The target was an ester cyclase from Halobacteria, possibly a single domain of it: MSSLPTDTTDERRGFPQQWAEEVHEKHNLDFIDEYHAPDWVGHFDGEDLTNTEYKDMQRELISGFPDAEFTFGPVIVEGETVAGHWEMTGTHTGEFAGLKPTGRAVRVTGTFLARYDEDGRAVETWENIDQFGMLQQLGIAPEDFTAGGLLRTVFNLVKSGL

The starting binder was an antibody Fv: VH: QVQLVQSGAEVKKPGASVKVSCKASGYTFTSHIINWMRQAPGQGLEWMGWIIPGSGVTTYADKFQGRVTFTLDTSISTAYMELSRLRSDDTAVYYCARRPRSFYNRDFDEIWGQGTLVTVSS VL: DVVMTQSPLSLPVTLGQPASISCRSSQSLENVNGSNFLHWYLQKPGQSPQLLIYEASKRASGVPDRFSGSGSGTDFTLKISRVEAEDVGVYYCMQRLQVPYTFGQGTKLEIK

The predicted pose of the binder on its target:
């Protein structure tokens, strides 16, 4: 199965899009076992994730947004490190992190920095996601700071699990 | 040439079911979402739902939930819409349309089938 | 459901003159990132609908530059700078902010 590129700068530049195609276009979660080293660790918005926790997170995202699609740019490669900006679009048509489907379309952005080993597998990833922007688009966080909007934000933060 | 070719017109009695096919060609079938719409004679357009060909996951408009089923045969790049318990107000032209997943760095492009007239007469 | 309201419903236009079609939604179609989930379609006589404008203002591939879209939030406009005979048909706005996706009633453009 694996189509992971060999260890070159040009091939590493393609890694994020390859991940997006396998995981989110094809819903092939087993690709993560080839993409990540066994001892991979993720640093996602202040939480540390194992491979198992990362796969669970991707499964929830696919469940909530089965039409999700990621695009990347710019993507920068320096040695063993790849960093980039991404945009995800999708529609909230399934349950996501305990949230019942809202039917809302989203366009969410984030940044990542990933370190790779000699075999082309990710060993450590730092990820920051515009989670507040996502919640606003889902209609469950305030677009302004009225009393009602702030109360809904508190309830949603308790249920957060991206 | 990207094409969506739909099955021919059908005449049905109330209470029956109809199954409309939508055969895709000229692109990778799993790279696009298939929407279904309908248009009653002299009326506007109505969205019925979609199916995601890669996973088979469906979303149905509430109005049709429980009466409509979308399915696929990926081996022949064909999507199907089946509507059951037909009523006279289900008389319409039914359309499939592919939409890109809109997340490629390319212009958004949407292609519709030619339409299938389903007439429900008492 | 998001209700989409078009005006006018019938639009007779003299060849070569401008035309303008309005679409109003029952709730804002703008997300916090500035995208507007509003699309315009043309259904020519005897044909399937075809996409003209997506995300309020972006022209679909192959659409002439005499077509333009504008607006944000709840109020949107499709403009044709100089109407040609091939522009005859029914124009629909459609929202994709939230399922179920909904269309306006349609505006029938005719040459007088």
């Amino acid at each position: 199965m694996s189509s992971l590129p060999t260890d070159t700068t040009d091939e590493r530049r393609g890694f994020p899009q390859q991940w997006a195609e396998e995981v989110h276009e094809k819903h092939n979660l087993d690709f993560i076992d080839e993409y990540h080293a066994p001892d991979w660790v993720g640093h996602f918005d202040g939480e540390d994730l194992t491979n198992t926790e990362y796969k669970d997170m991707q499964r929830e995202l696919i469940s909530g947004f089965p039409d999700a699609e990621f695009t990347f740019g710019p993507v920068i490669v320096e040695g063993e490190t790849v960093a980039g900006h991404w945009e995800m679009t999708g529609t909230h048509t399934g349950e996501f992190a305990g949230l019942k489907p809202t039917g809302r379309a989203v366009r969410v952005t984030g940044t990542f920095l990933a370190r790779y080993d000699e075999d082309g597998r990710a060993v450590e990833t730092w990820e920051n996601i515009d989670q507040f922007g996502m919640l606003q688009q889902l209609g469950i966080a305030p677009e302004d700071f009225t009393a009602g909007g702030l109360l809904r934000t508190v309830f949603n933060l308790v249920k957060s699990g991206l | 040439q990207v094409q969506l070719v739909q099955s021919g017109a059908e005449v049905k009695k109330p209470g029956a079911s109809v199954k409309v096919s939508c055969k895709a060609s000229g692109y990778t079938f799993t790279s696009h979402i298939i929407n279904w719409m309908r248009q009653a004679p002299g009326q506007g357009l109505e969205w019925m739902g979609w199916i995601i060909p890669g996973s088979g996951v469906t979303t149905y408009a509430d109005k049709f939930q429980g009466r409509v089923t979308f399915t696929l045969d990926t081996s022949i790049s064909t999507a199907y819409m089946e509507l059951s318990r037909l009523r006279s107000d289900d008389t319409a032209v039914y359309y499939c349309a592919r939409r890109p997943r809109s997340f490629y760095n390319r212009d958004f492009d949407e292609i519709w089938g030619q339409g299938t007239l389903v007439t429900v007469s008492s | 459901d998001v209700v989409m309201t078009q005006s006018p419903l019938s639009l007779p236009v003299t060849l070569g003159q401008p035309a303008s079609i309005s679409c109003r939604s029952s709730q804002s179609l703008e997300n916090v990132n500035g995208s507007n989930f509003l699309h315009w379609y043309l259904q020519k006589p005897g044909q399937s609908p075809q996409l003209l404008i997506y995300e309020a203002s972006k022209r679909a591939s192959g659409v002439p530059d005499r077509f333009s879209g504008s607006g944000s939030g709840t109020d949107f406009t499709l403009k044709i700078s100089r109407v040609e005979a091939e522009d005859v048909g029914v124009y629909y706005c459609m929202q994709r902010l939230q399922v179920p996706y909904t269309f306006g009633q349609g505006t029938k453009l005719e040459i007088k």

The site ran from a target loop bearing P66 and D67, past T91 and T93, to a strand spanning G103 to R107. The heavy chain covered the loop, near the target's acidic E25 and E69, while the light chain lay along the strand and reached the helical Q136 and Q137. Residues are numbered sequentially along each chain, not by an antibody scheme. All structures and outcomes here were computed, and none was measured. Each round edited the best design so far, called the parent sequence.

## Round 1: heavy-chain R101

The first edit was R to K at heavy-chain position 101, in CDR-H3. The arginine had hydrogen-bonded to the target backbone at H24, P66 and A68 and rested against D67 and E69. The score was essentially unchanged, and the parent sequence stayed.

Lysine kept only the contact with target E69, which heavy-chain S102 now also touched, and heavy-chain R99 lost its salt bridge to target D67. The contacts did not explain why these losses cost so little.

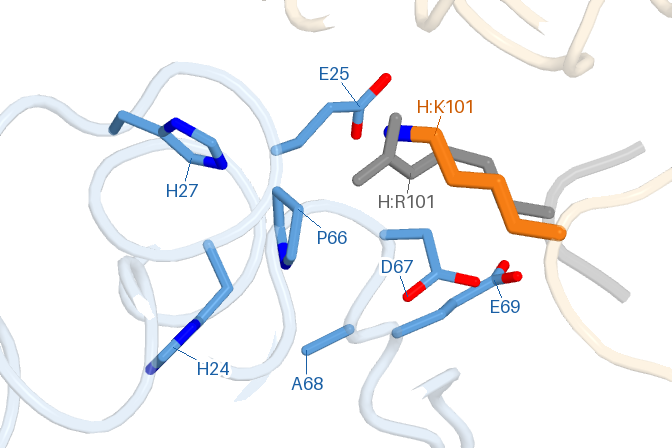
R to K at heavy-chain position 101, with the old side chain gray, the new one orange, and target residues including H24, P66, D67 and E69 blue. Throughout, dashed lines are the polar contacts of just the one model drawn; a bond that most other predictions lack is treated as absent in the text.

## Round 2: heavy-chain W50

In CDR-H2, a tryptophan lying against target D67, T91 and T93 received the edit W to S at position 50. The variant was predicted to bind far worse. No reliable pose emerged, but serine probably could not replace the broad surface of the indole ring.

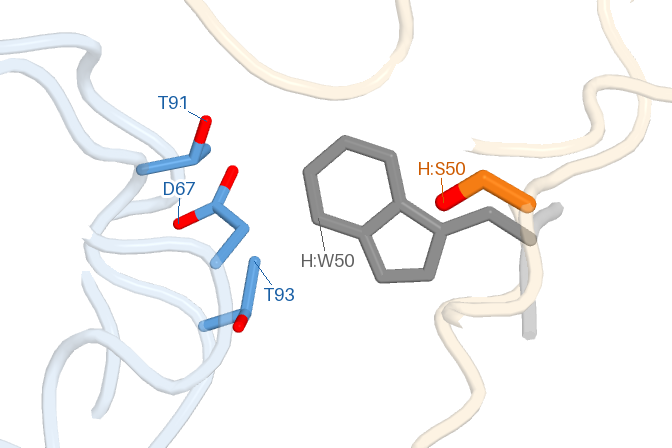
W to S at heavy-chain position 50, beside target D67, T91 and T93.

## Round 3: light-chain V99

The edit V to H at light-chain position 99 changed a CDR-L3 residue that had nestled against target G103 and shared a backbone hydrogen bond with it. By the score, the result was far inferior, and the complex could not be modelled with confidence. Backbone pairing requires a close approach, which the larger imidazole may have obstructed.

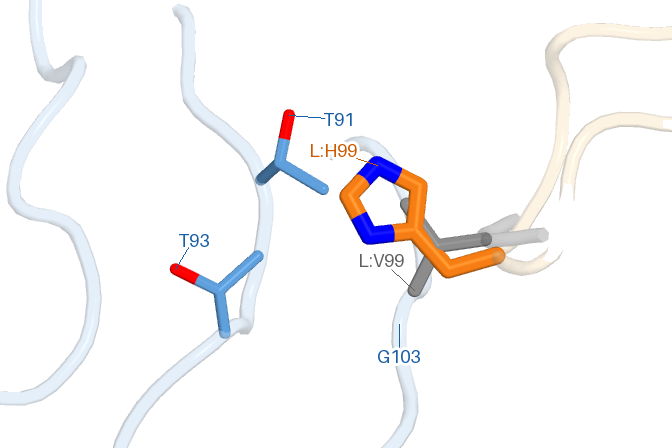
V to H at light-chain position 99, with target T91, T93 and G103.

## Round 4: heavy-chain I33

Next came I to Y at heavy-chain position 33, in CDR-H1, where isoleucine had leaned on target D67. Predicted binding was worse. The tyrosine's placement was uncertain, though its long ring plausibly crowded the target loop.

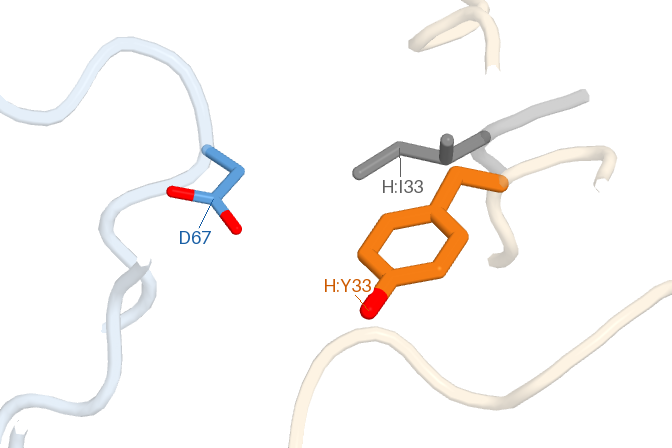
I to Y at heavy-chain position 33, next to target D67.

## Round 5: heavy-chain N105

The edit N to T at heavy-chain position 105 altered a CDR-H3 residue with no persistent target contact. The variant scored about level with the parent sequence and was not kept. Threonine likewise stayed clear of the target, and a new hydrogen bond from heavy-chain S102 to target T89 brought no evident benefit.

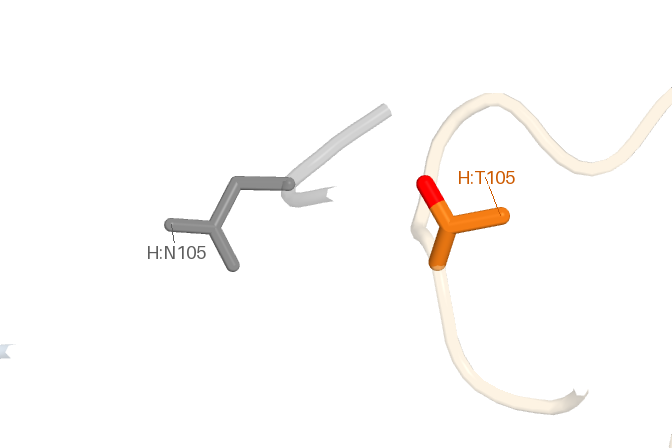
N to T at heavy-chain position 105, with the old binder overlaid on the new pose and no target residue near enough to draw.

## Round 6: light-chain S35

In CDR-L1, S to L at position 35 removed a hydroxyl-bearing residue that had hydrogen-bonded to target R107. This design was superior by the score and became the parent sequence.

Leucine only grazed R107. Elsewhere, heavy-chain R99 settled against target D67, and heavy-chain R101 exchanged its contacts with target P66, D67 and A68 for a salt bridge to E25. Leucine can suit the aliphatic stem of an arginine, but with so light a touch, the gain may have owed as much to the distant rearrangement.

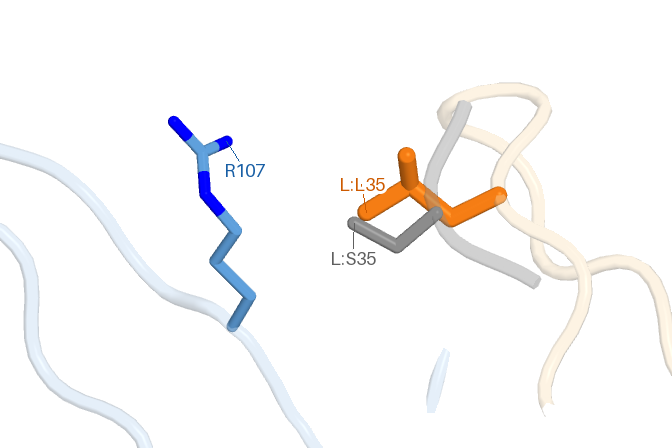
S to L at light-chain position 35, beside target R107.

## Round 7: heavy-chain N105

With light-chain L35 in place, N to S at heavy-chain position 105 shortened a side chain that now brushed target T71. The variant was predicted to bind worse.

Serine made no lasting contact. Heavy-chain R101 left target E25 and returned to P66, D67 and A68, while heavy-chain R99 stopped packing against D67. The cost was probably indirect, through a shift in CDR-H3.

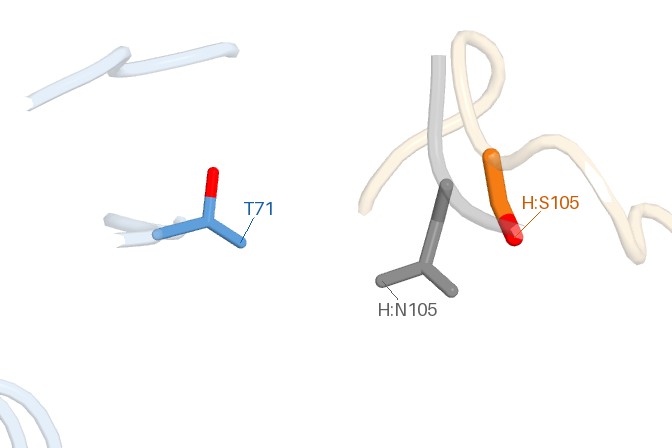
N to S at heavy-chain position 105, near target T71.

## Round 8: heavy-chain R101

The edit R to K at heavy-chain position 101 recurred, now replacing an arginine that formed salt bridges with target E25 and E69. It proved far inferior by the score.

Lysine merely rested against E69, and packing on target D67 passed from heavy-chain R99 to W50. A guanidinium group can span two carboxylates more readily than lysine's single amine. That may explain the contrast with round 1, where the arginine had no such bridges to lose.

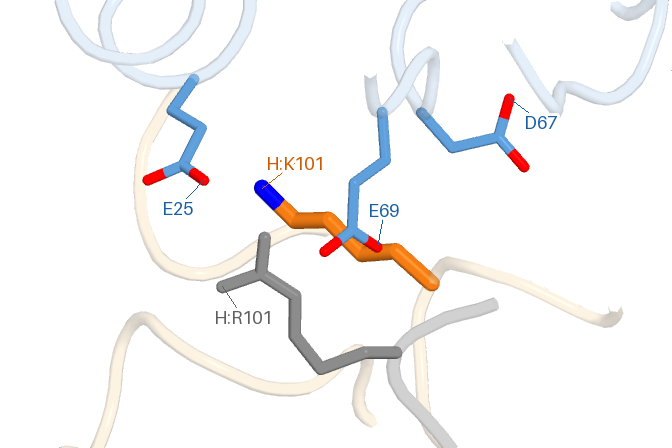
R to K at heavy-chain position 101, among target E25, D67 and E69.

## Round 9: heavy-chain Y104

A CDR-H3 tyrosine in faint contact with target E87 received the edit Y to H at position 104. The prediction was for worse binding. Histidine lay against target T71 and heavy-chain F103 met target T89, but heavy-chain R101 lost its bridge to E25. The added packing apparently did not repay that loss.

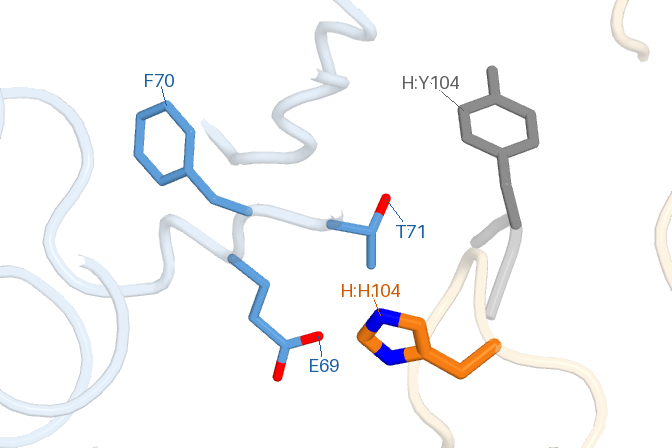
Y to H at heavy-chain position 104, with target E69, F70 and T71 and the old binder overlaid on the new pose.

## Round 10: heavy-chain Y104

The edit Y to F at heavy-chain position 104 took only the hydroxyl from the same tyrosine beside target E87. The variant was predicted to bind far worse.

Phenylalanine settled on target T89, V106 and R107. Heavy-chain R101 moved from target E25 to D67 and the A68 backbone, and heavy-chain W50 replaced R99 in packing against D67. The more hydrophobic ring may have drawn CDR-H3 into an arrangement that served its arginines poorly.

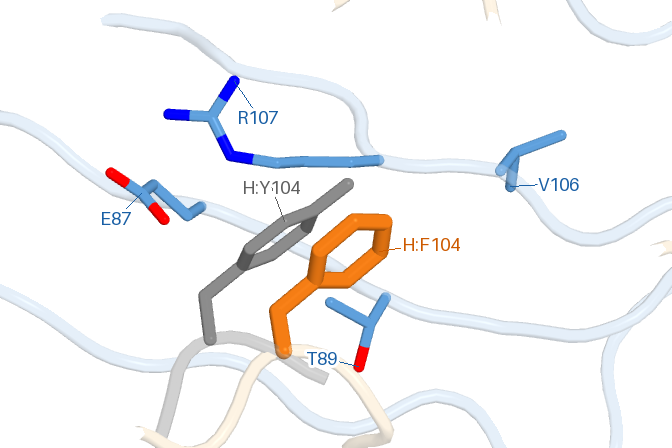
Y to F at heavy-chain position 104, with target E87, T89, V106 and R107.

## Round 11: heavy-chain I33

The edit I to Y at heavy-chain position 33 was repeated on the current parent sequence, where isoleucine still contacted target D67. By the score it was far inferior. Again no trustworthy pose was found, consistent with too little room for tyrosine in either background.

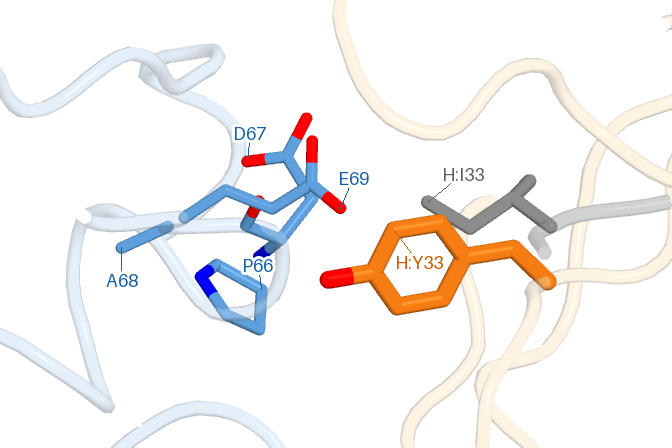
I to Y at heavy-chain position 33, beside target P66 through E69.

## Round 12: heavy-chain F103

In CDR-H3, F to N at position 103 replaced a ring that had no stable contact with the target. The design was predicted to bind better and became the parent sequence.

Asparagine also stayed off the target, so the contacts did not explain the gain. A polar residue may simply have suited this part of the loop.

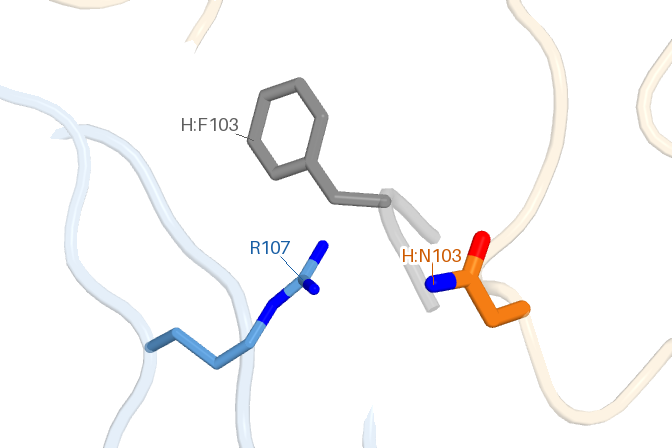
F to N at heavy-chain position 103, with target R107 and the old binder overlaid on the new pose.

## Round 13: heavy-chain Y104

The edit Y to G at heavy-chain position 104 removed a side chain that now skimmed target T71. Predicted binding hardly changed, and tyrosine was retained.

Glycine touched T71 just as lightly. The ring therefore seemed dispensable, suggesting that histidine and phenylalanine had suffered from the new arrangements they adopted, although they were tested on a different parent sequence.

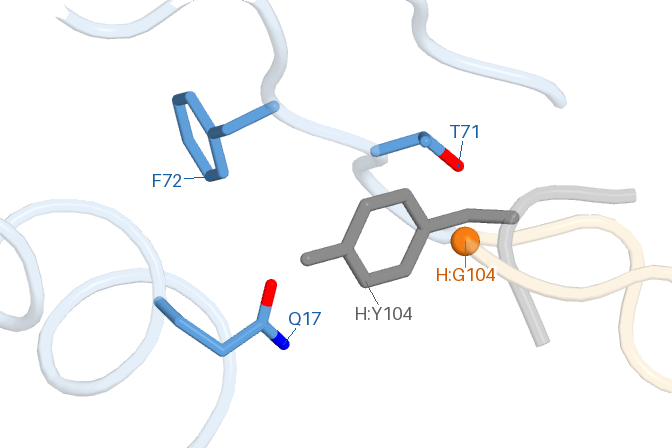
Y to G at heavy-chain position 104, with target Q17, T71 and F72.

## Round 14: light-chain L35

The edit L to T at light-chain position 35 replaced a leucine that by now sat against target R107. The two designs were comparable by the score, and leucine stayed. Threonine made only glancing contact with R107, so close packing there was probably not essential.

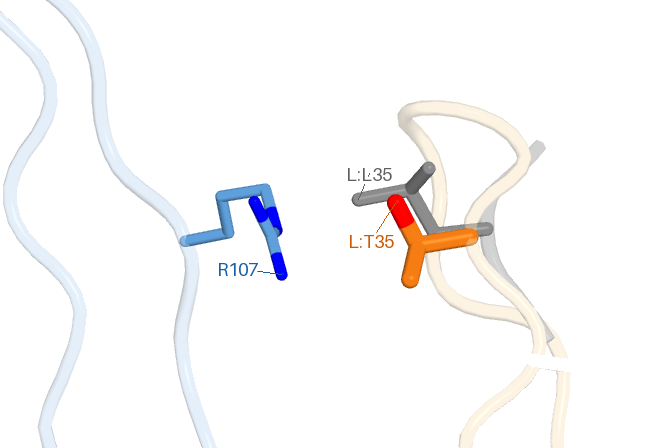
L to T at light-chain position 35, beside target R107.

## The resulting design

The best design overall carried S to L at light-chain position 35 and F to N at heavy-chain position 103: VH: QVQLVQSGAEVKKPGASVKVSCKASGYTFTSHIINWMRQAPGQGLEWMGWIIPGSGVTTYADKFQGRVTFTLDTSISTAYMELSRLRSDDTAVYYCARRPRSNYNRDFDEIWGQGTLVTVSS VL: DVVMTQSPLSLPVTLGQPASISCRSSQSLENVNGLNFLHWYLQKPGQSPQLLIYEASKRASGVPDRFSGSGSGTDFTLKISRVEAEDVGVYYCMQRLQVPYTFGQGTKLEIK

It was predicted to bind far better than the starting Fv, and its interface was modelled with confidence.

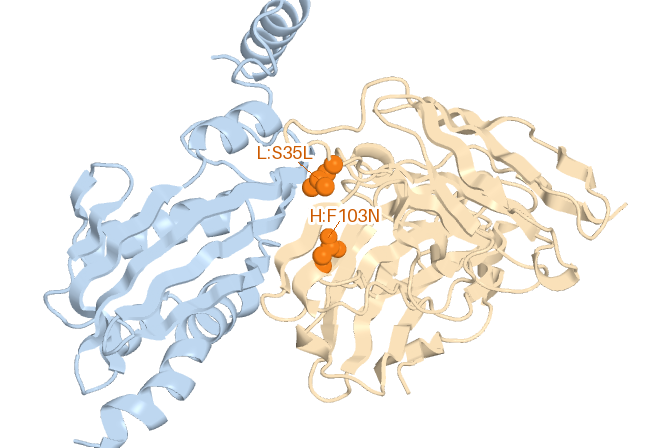
The whole final complex, with the target pale blue, the binder pale orange, and the side chains that differ from the start as orange spheres.

## What the target asked of a binder

The predictions favored a close-fitting nonpolar surface around target P66 and D67, supplied by heavy-chain I33, W50, I52 and V57. They preferred isoleucine to tyrosine at position 33, and a large aromatic side chain to serine at position 50. For the adjoining acidic patch they favored arginines, with heavy-chain R99 bridging to target D67 and E69, and R101 to E25. Every variant that lost the E25 bridge was inferior by the score, although other contacts changed with it.

Along the target strand, light-chain L97 and V99 paired their backbones with A105 and G103, and compact valine was favored over histidine at position 99. Target R107 took a salt bridge from light-chain E55 and packing from light-chain L35, where threonine served about as well as leucine. At heavy-chain position 103, off the interface, asparagine was preferred to phenylalanine.

The predictions argued against added bulk at heavy-chain 33 or light-chain 99, a small residue at heavy-chain 50, and lysine in place of a bridging arginine. They also disfavored histidine or phenylalanine at heavy-chain 104 and serine at 105, modest edits that appeared to unsettle the charged contacts of CDR-H3.